Antibody variants against a GAF domain-containing protein

The target is a GAF domain-containing protein from Actinomycetota: MDERQQLAVEALRNETTLPGLLHAATRELVEVVDGLACTISRVVGDVLIQVAEHARDGRTLVLGHGYLISDFPLTGTALQQAQPKLVSLLDPNPDPREAVLLAELKLDSLLMLPLLGPAGPWGLAEIYVNGRRFDEKDLARAGVVAAAFGERLANLPAPASAR

The starting antibody Fv, numbered sequentially along each chain, is: VH: QVQLVQSGAEVKKPGASVKVSCKASGYTSDYALINWMRQAPGQGLEWMGWILVIDGITKYADKFQGRVTFTLDTSISTAYMELSRLRSDDTAVYYCARTHFRRPGEEYWGQGTLVTVSS VL: DVVMTQSPLSLPVTLGQPASISCRSSQSLVNFFGYTYLHWYLQKPGQSPQLLIYKVSNRVSGVPDRFSGSGSGTDFTLKISRVEAEDVGVYYCMQSLTLPYTFGQGTKLEIK

In silico complex, binder last:
């Protein structure tokens, strides 16, 4: 685990609230793959709800709106298999539903990364980059951060709602 | 059909905290956000943030960050908004609104809770 | 923050006549899927606000068809084809594209 990955894991381990953890995870995922943007969506039944975002270029993504998983078959496969998936407009035959999204976002490549909780898929991180594809080093680095996210998610202190 | 009932009016001194409850009755769904808004006397509406019903993920408007906390007690279908270090300009009617994010247009509001902050 | 500017702020209308309310945002309310996150609320006297129209032009179930919304980008209009006594209250536009969500100042509709 290189220094950048170690810093990312430590940043997640230091978070004591779920909103803080989500913010840190989006930031650190962008950093470890030298990406442009990251979103995290919560899995709620057959819907993904975007709950966190980070982007180097300051672009804004809509929060609190749901997307049907069935509208994105490759995303559904990533969640069912608990396996990362890659899509790039730089490839000859990208997945058509993800390609439409990438084209609308004006982004070239997407890394879909399941975030696992104790009861299976908890959420999905989506990491974006321009001008290149994600490679196996990117998968490995993002995977380390996703594992740290899942571990911290399972170990978050109970919220201090009353005192 | 969902009905939201909020806790009663409160009078507070500057520096105190207030906790407003918002209880849902009727058929409810995990596919919901609860938004909190306020309306100062004679003024318009101001959004304070939301909480995701399924697991309590929150977003707060920057203006309230560090002073406001949203929580849920799912066993009694109740959301809470706590605002600390109250000032006189926090005097307002506070509203909860439950929005179904899978069924656009399905949104229910509580009746409002007047919080008066005076010395 | 996205500033939402309504015009007029006070709107006296004769029963049965049309009414029109303008809302302008300080930046585009269109997301990358082409959806526009502009909504209209009505707060009747002594009541909580209620959602009237979502995403520019979609009426909430039970809202009469004399209400219609239109517009794009930064300029939006709410129209009432024939004002009825029950339509009195304060109308707000609201954007939910970016945090914080923001409301217009309100337009008070009255029967003259």
């Amino acid at each position: 685990m290189d220094e950048r990955q170690q810093l990312a894991v430590e940043a997640l381990r230091n978070e004591t609230t779920l909103p803080g953890l989500l913010h840190a995870a989006t930031r650190e995922l962008v950093e470890v793959v030298d990406g442009l943007a990251c979103t995290i969506s919560r899995v709620v039944g057959d819907v993904l709800i975007q709950v966190a975002e980070h982007a180097r270029d300051g672009r804004t993504l809509v929060l609190g709106h749901g997307y049907l998983i069935s509208d994105f078959p490759l995303t559904g496969t990533a969640l069912q298999q608990a396996q990362p998936k890659l899509v790039s407009l730089l490839d000859p035959n990208p997945d058509p539903r993800e390609a439409v999204l990438l084209a609308e976002l004006k982004l070239d490549s997407l890394l879909m990364l399941p975030l696992l909780g104790p009861a299976g898929p908890w959420g999905l991180a989506e990491i974006y980059v321009n001008g290149r594809r994600f490679d196996e080093k990117d998968l490995a680095r993002a995977g380390v951060v996703a594992a740290a996210f899942g571990e911290r998610l399972a170990n978050l202190p109970a919220p201090a709602s009353a005192r | 059909q969902v009905q939201l009932v909020q806790s009663g009016a409160e009078v507070k001194k500057p520096g105190a905290s207030v906790k407003v409850s918002c209880k849902a009755s009727g058929y409810t769904s995990d596919y919901a956000l609860i938004n909190w808004m306020r309306q100062a006397p004679g003024q318009g509406l101001e959004w304070m943030g939301w909480i995701l019903v399924i697991d309590g993920i929150t977003k707060y408007a920057d203006k309230f960050q560090g002073r406001v906390t949203f929580t849920l007690d799912t066993s009694i279908s109740t959301a809470y908004m706590e605002l600390s270090r109250l000032r006189s300009d926090d005097t307002a009617v506070y509203y909860c609104a439950r929005t179904h994010f899978r069924r656009p247009g399905e949104e229910y509001w509580g009746q409002g809770t007047l919080v008066t902050v005076s010395s | 923050d996205v500033v939402m500017t309504q015009s007029p702020l006070s709107l006296p209308v004769t029963l049965g006549q049309p009414a029109s309310i303008s809302c302008r945002s300080s930046q585009s309310l269109v997301n990358f899927f082409g959806y526009t996150y502009l909504h209209w609320y009505l707060q009747k006297p002594g009541q909580s606000p209620q959602l009237l129209i979502y995403k520019v032009s979609n009426r909430v179930s039970g809202v009469p068809d004399r209400f219609s919304g239109s517009g794009s980008g930064t300029d939006f209009t709410l129209k009432i084809s024939r004002v009825e006594a029950e339509d009195v209250g304060v109308y707000y536009c609201m954007q939910s594209l970016t945090l914080p969500y923001t409301f217009g100042q309100g337009t008070k509709l009255e029967i003259k």

Every structure and binding effect described here is computed, and none is measured.

What does heavy Leu52Trp, in CDR-H2, do to the starting design? The variant is predicted to bind far worse, so the start remains the parent, the design on which the next edit is made. Heavy Leu52 rests against target Arg42, whereas the tryptophan variant cannot be placed reliably on the target. The indole may be too bulky for this spot.

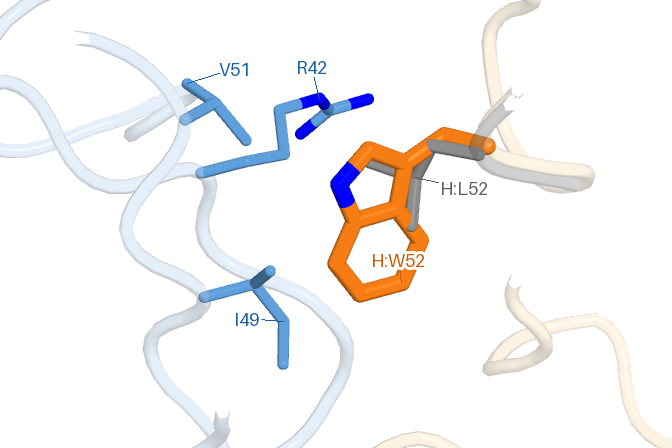
Heavy Leu52Trp is overlaid on the parent's pose, with the old side chain gray, the new one orange, and target Arg42, Ile49 and Val51 blue. Here and below, any dashes link polar atoms that lie close in one sampled model; the description keeps to bonds found in a majority of the models.

How does light Tyr37Asp, in CDR-L1, compare? It ranks about level with the parent and is not kept. The tyrosine lies against target His65, while the shorter aspartate only grazes target Gly64. Elsewhere, heavy Tyr31 gains a hydrogen bond to the backbone of target Asp46, which may offset the lost packing.

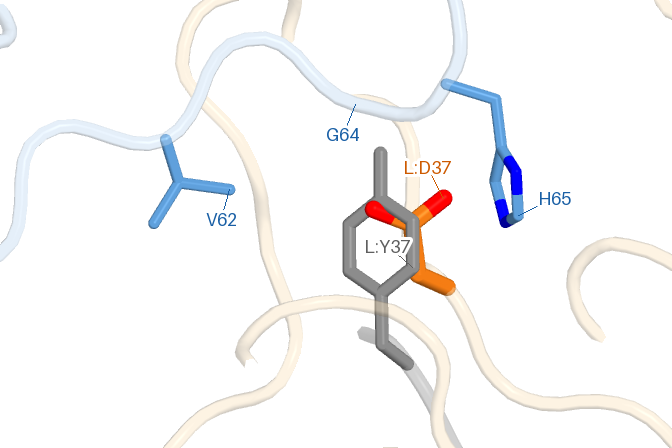
Light Tyr37Asp is shown with target Val62, Gly64 and His65.

What happens with heavy Leu52Met + light Phe32Leu, in CDR-H2 and CDR-L1? The pair ranks far worse and is dropped. In the parent, heavy Leu52 meets target Arg42, and light Phe32 covers target Leu101, Glu104 and Leu105. Both replacements are hydrophobic, yet no dependable complex emerges, and the loss cannot be assigned to either edit alone.

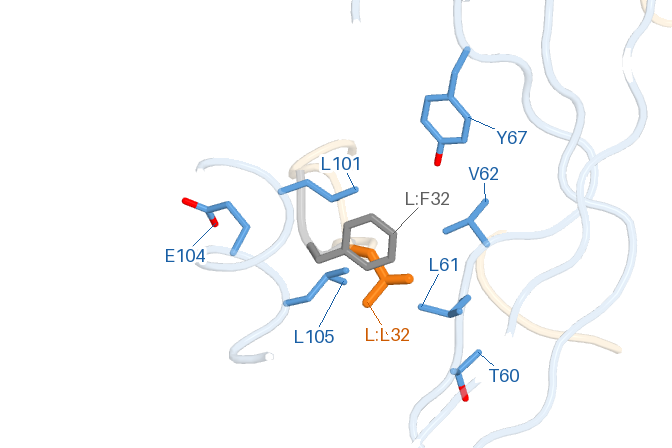
Light Phe32Leu is overlaid on the parent's pose near target Tyr67, Leu101, Glu104 and Leu105.

How does heavy Phe101Tyr, in CDR-H3, fare? It is a far poorer predicted binder, and the parent stays. The phenylalanine sits on target Val44, Val47 and Ile49, a nonpolar patch of strand residues. The variant's binding geometry is uncertain, but burying a hydroxyl there without a hydrogen-bond partner would plausibly be costly.

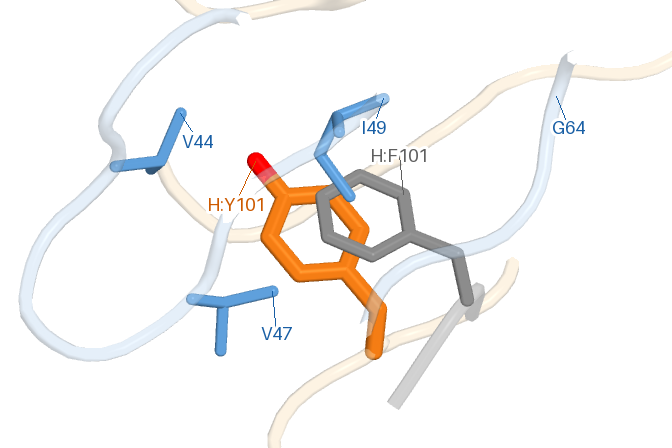
Heavy Phe101Tyr is shown with target Val44, Val47, Ile49 and Gly64.

What is the effect of heavy Leu33Tyr, in CDR-H1? It is computed to be strongly unfavorable and is set aside. The leucine makes no consistent contact with the target, and the variant has no trustworthy placement, so contacts do not explain the result. A larger ring might disturb the neighboring binding loops.

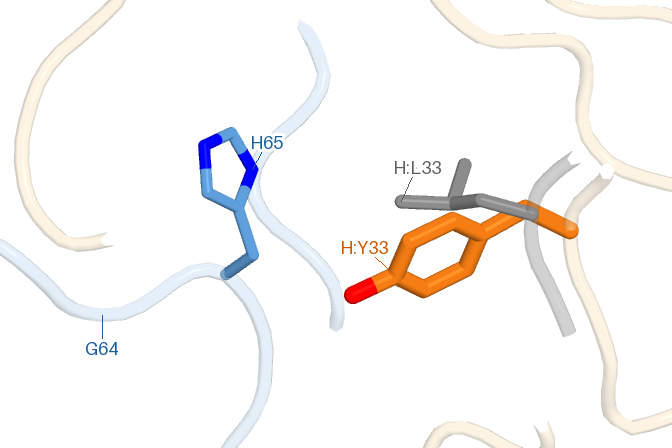
Heavy Leu33Tyr is shown with target Gly64 and His65.

Where does heavy Thr58Met, in CDR-H2, rank? It ranks worse than the parent, so threonine stays. Either side chain only brushes target Pro19, but in the variant heavy Leu52 loses its contact with target Arg42. Removing the branched threonine may shift this stretch of the binder.

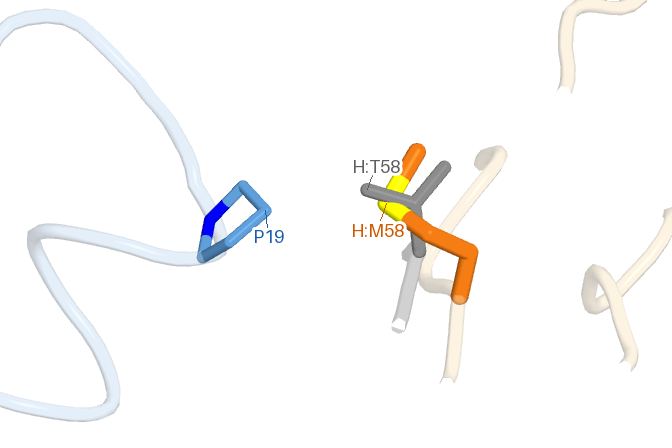
Heavy Thr58Met is shown with target Pro19.

What about heavy Leu52Ile? It comes out far behind in the prediction, and leucine is retained. Leucine's contact with target Arg42 gives way to a complex that cannot be modelled with confidence. Since the two side chains are isomers, bulk alone cannot be the reason. Together with the tryptophan and methionine variants, this suggests that the position depends on leucine's particular shape.

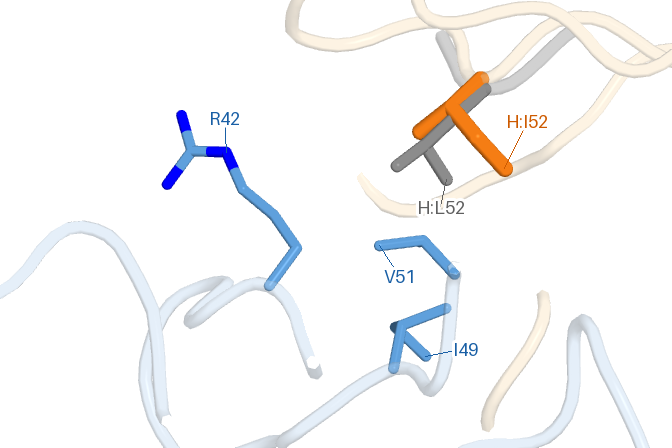
Heavy Leu52Ile is overlaid on the parent's pose near target Arg42, Ile49 and Val51.

What does light Phe33Ile, in CDR-L1, do? The variant is predicted to bind far better and becomes the parent. Phenylalanine touches target Tyr67 and Phe72, while isoleucine touches target Phe72 and Arg97. Nearby, light Asn31 now meets target His65, light Tyr37 hydrogen-bonds to that histidine, and light Leu97 forms a backbone-to-backbone hydrogen bond with target Gly64. The smaller hydrophobic side chain probably lets the light chain settle against this target loop.

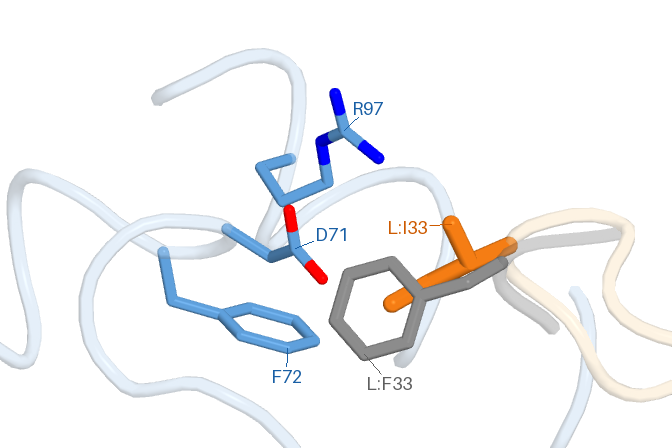
Light Phe33Ile is shown with target Asp71, Phe72 and Arg97, with the earlier binder overlaid on the variant's pose.

How does light Tyr37Leu fare on this parent? It is a poorer predicted binder and is not kept. Tyrosine both leans on target His65 and hydrogen-bonds to it, whereas leucine holds no lasting target contact. Aspartate was tolerated here in a parent that lacked this hydrogen bond, so the tyrosine may matter mainly once the bond can form.

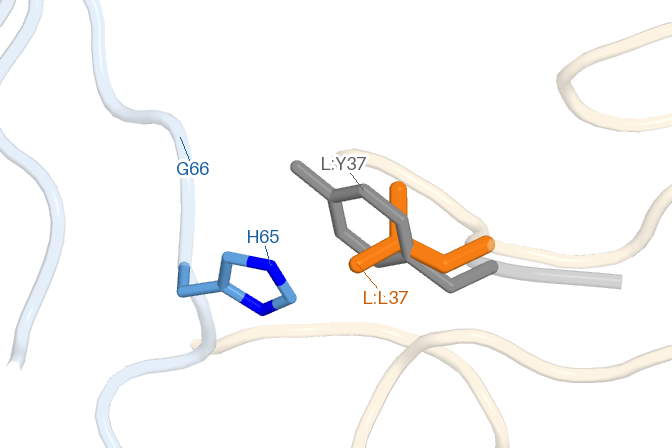
Light Tyr37Leu is shown with target His65 and Gly66.

What follows from heavy Phe101Ile? The variant ranks better, and the edit is carried forward. Isoleucine covers the same target Val44, Val47 and Ile49, although heavy Ile54 loses its packing against target Val44 and heavy Arg102 its packing against target Asp46. The contacts alone do not account for the gain. Given the tyrosine result, a compact nonpolar side chain may simply suit this aliphatic patch.

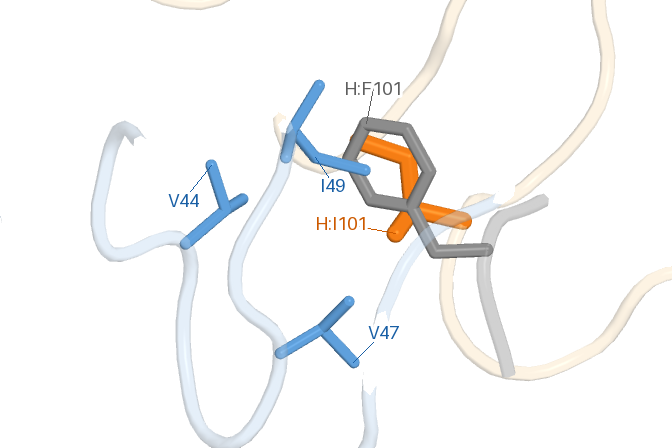
Heavy Phe101Ile is shown with target Val44, Val47 and Ile49.

How does light Asn31Asp, in CDR-L1, compare? It is predicted to bind far worse, leaving the parent unchanged. Asparagine lies against target His65, while the aspartate variant finds no convincing bound arrangement. The two are nearly the same size, so the added negative charge or the lost amide donor is the likely cause.

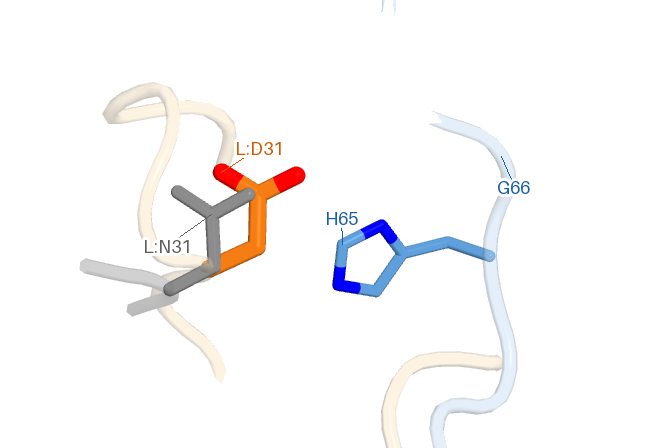
Light Asn31Asp is overlaid on the parent's pose near target His65 and Gly66.

What is the effect of light Phe32Val? It is computed to be favorable and joins the parent. Phenylalanine reaches target Tyr67, Phe72, Val100, Leu101 and Glu104. Valine keeps only target Tyr67, Leu101 and Glu104, while neighboring light Ile33 gains contact with target Asp71. A smaller side chain may help CDR-L1 fit beside the target's helices, even though it touches less itself. The earlier leucine here came with a heavy-chain edit, so it offers no clean comparison.

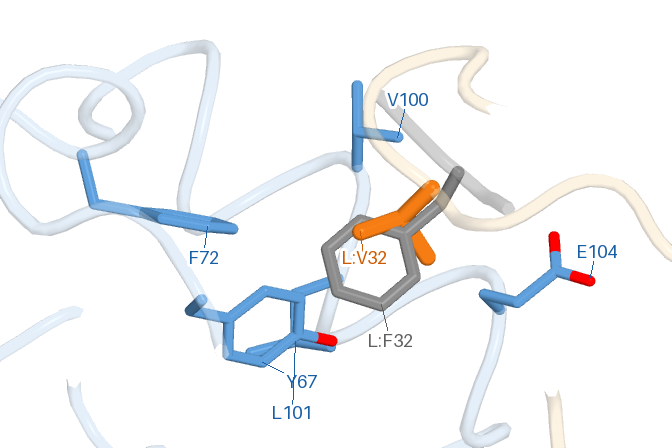
Light Phe32Val is shown with target Tyr67, Phe72, Val100, Leu101 and Glu104.

What does light Asn31Asp do with valine now beside it? It again ranks far worse and is discarded. The parent's asparagine still meets target His65, and the variant again lacks a reliable placement. The preference for the neutral amide seems to hold with either neighbor.

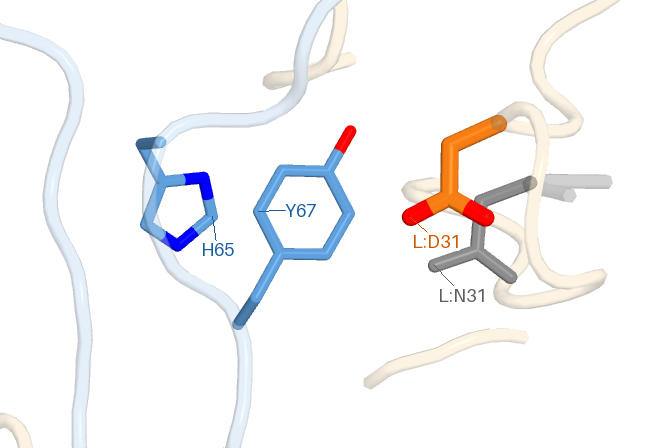
Light Asn31Asp is shown with target His65 and Tyr67.

Where does heavy Trp50Phe, in CDR-H2, land? It comes out behind in the prediction, so tryptophan stays. The indole reaches target Ile49, but the smaller ring makes no regular target contact. Heavy Ile54 regains target Val44, yet target His65 loses both its contact with light Asn31 and its hydrogen bond with light Tyr37. The tryptophan may therefore help position both chains on the target.

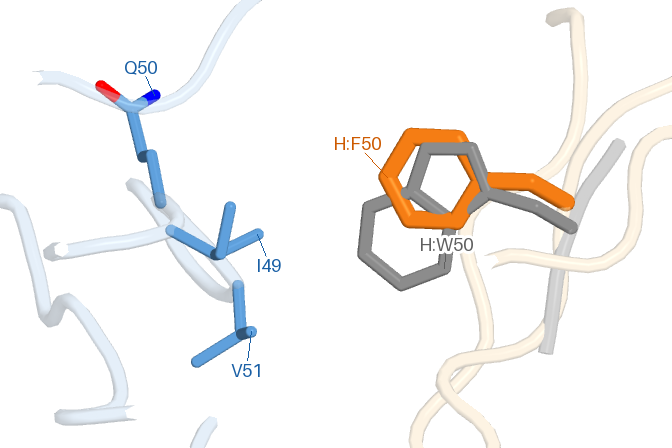
Heavy Trp50Phe is shown with target Ile49, Gln50 and Val51.

What happens with light Leu97Tyr + light Thr98Tyr, in CDR-L3? The variant is a better predicted binder, and both edits are kept. Light Tyr97 preserves leucine's backbone hydrogen bond with target Gly64 and adds packing against target Leu63 and His65. Light Tyr98 rests on target Leu63, where threonine only skimmed target Val62 and Gly64. Meanwhile, heavy Lys59 trades a salt bridge with target Glu53 for a hydrogen bond to the backbone of target Val51, and light Val32 leaves target Tyr67. The broad rings probably cover the target loop more fully, but neither edit can be credited separately.

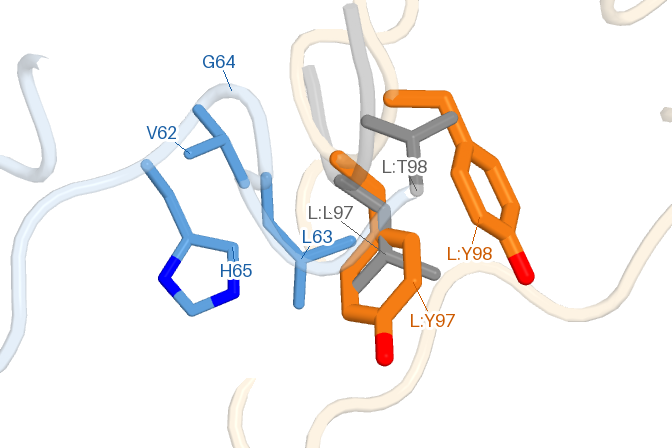
Light Leu97Tyr + light Thr98Tyr is shown with target Val62, Leu63, Gly64 and His65.

The best design of the series carries heavy Phe101Ile + light Phe32Val + light Phe33Ile + light Leu97Tyr + light Thr98Tyr and is predicted to bind far better than the start. Its sequence is: VH: QVQLVQSGAEVKKPGASVKVSCKASGYTSDYALINWMRQAPGQGLEWMGWILVIDGITKYADKFQGRVTFTLDTSISTAYMELSRLRSDDTAVYYCARTHIRRPGEEYWGQGTLVTVSS VL: DVVMTQSPLSLPVTLGQPASISCRSSQSLVNVIGYTYLHWYLQKPGQSPQLLIYKVSNRVSGVPDRFSGSGSGTDFTLKISRVEAEDVGVYYCMQSYYLPYTFGQGTKLEIK

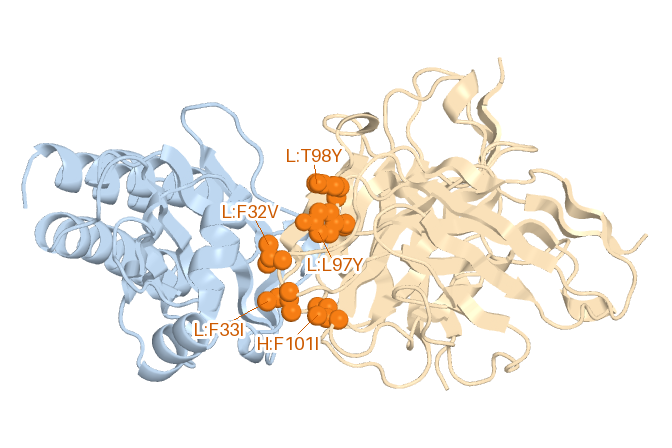
The whole final complex is shown with the target pale blue, the binder pale orange, and side chains that differ from the start as orange spheres.

On the heavy chain, the predictions favor closely fitted hydrophobic side chains over the target's strands: heavy Ile101 on target Val44 and Val47, heavy Trp50 on target Ile49, and heavy Leu52 on target Arg42 and Val44. The modelled interface also includes heavy Ile57 against target Leu18, Val51 and Trp122, and salt bridges from heavy Asp55 to target Arg42 and from heavy Arg102 to target Asp46, though no variant tests these.

On the light chain, they favor compact, branched Val32 and Ile33, facing target Leu101 and Glu104 and target Asp71 and Phe72, respectively. The target loop from Leu63 to His65 is best matched by neutral light Asn31, hydrogen-bonding light Tyr37, and the aromatic pair light Tyr97 and Tyr98, with the backbone bond to target Gly64 intact. The predictions argue against aspartate at light 31, leucine at light 37, tyrosine at heavy 33 or 101, methionine at heavy 58, a smaller ring at heavy 50, and reshaping the leucine at heavy 52.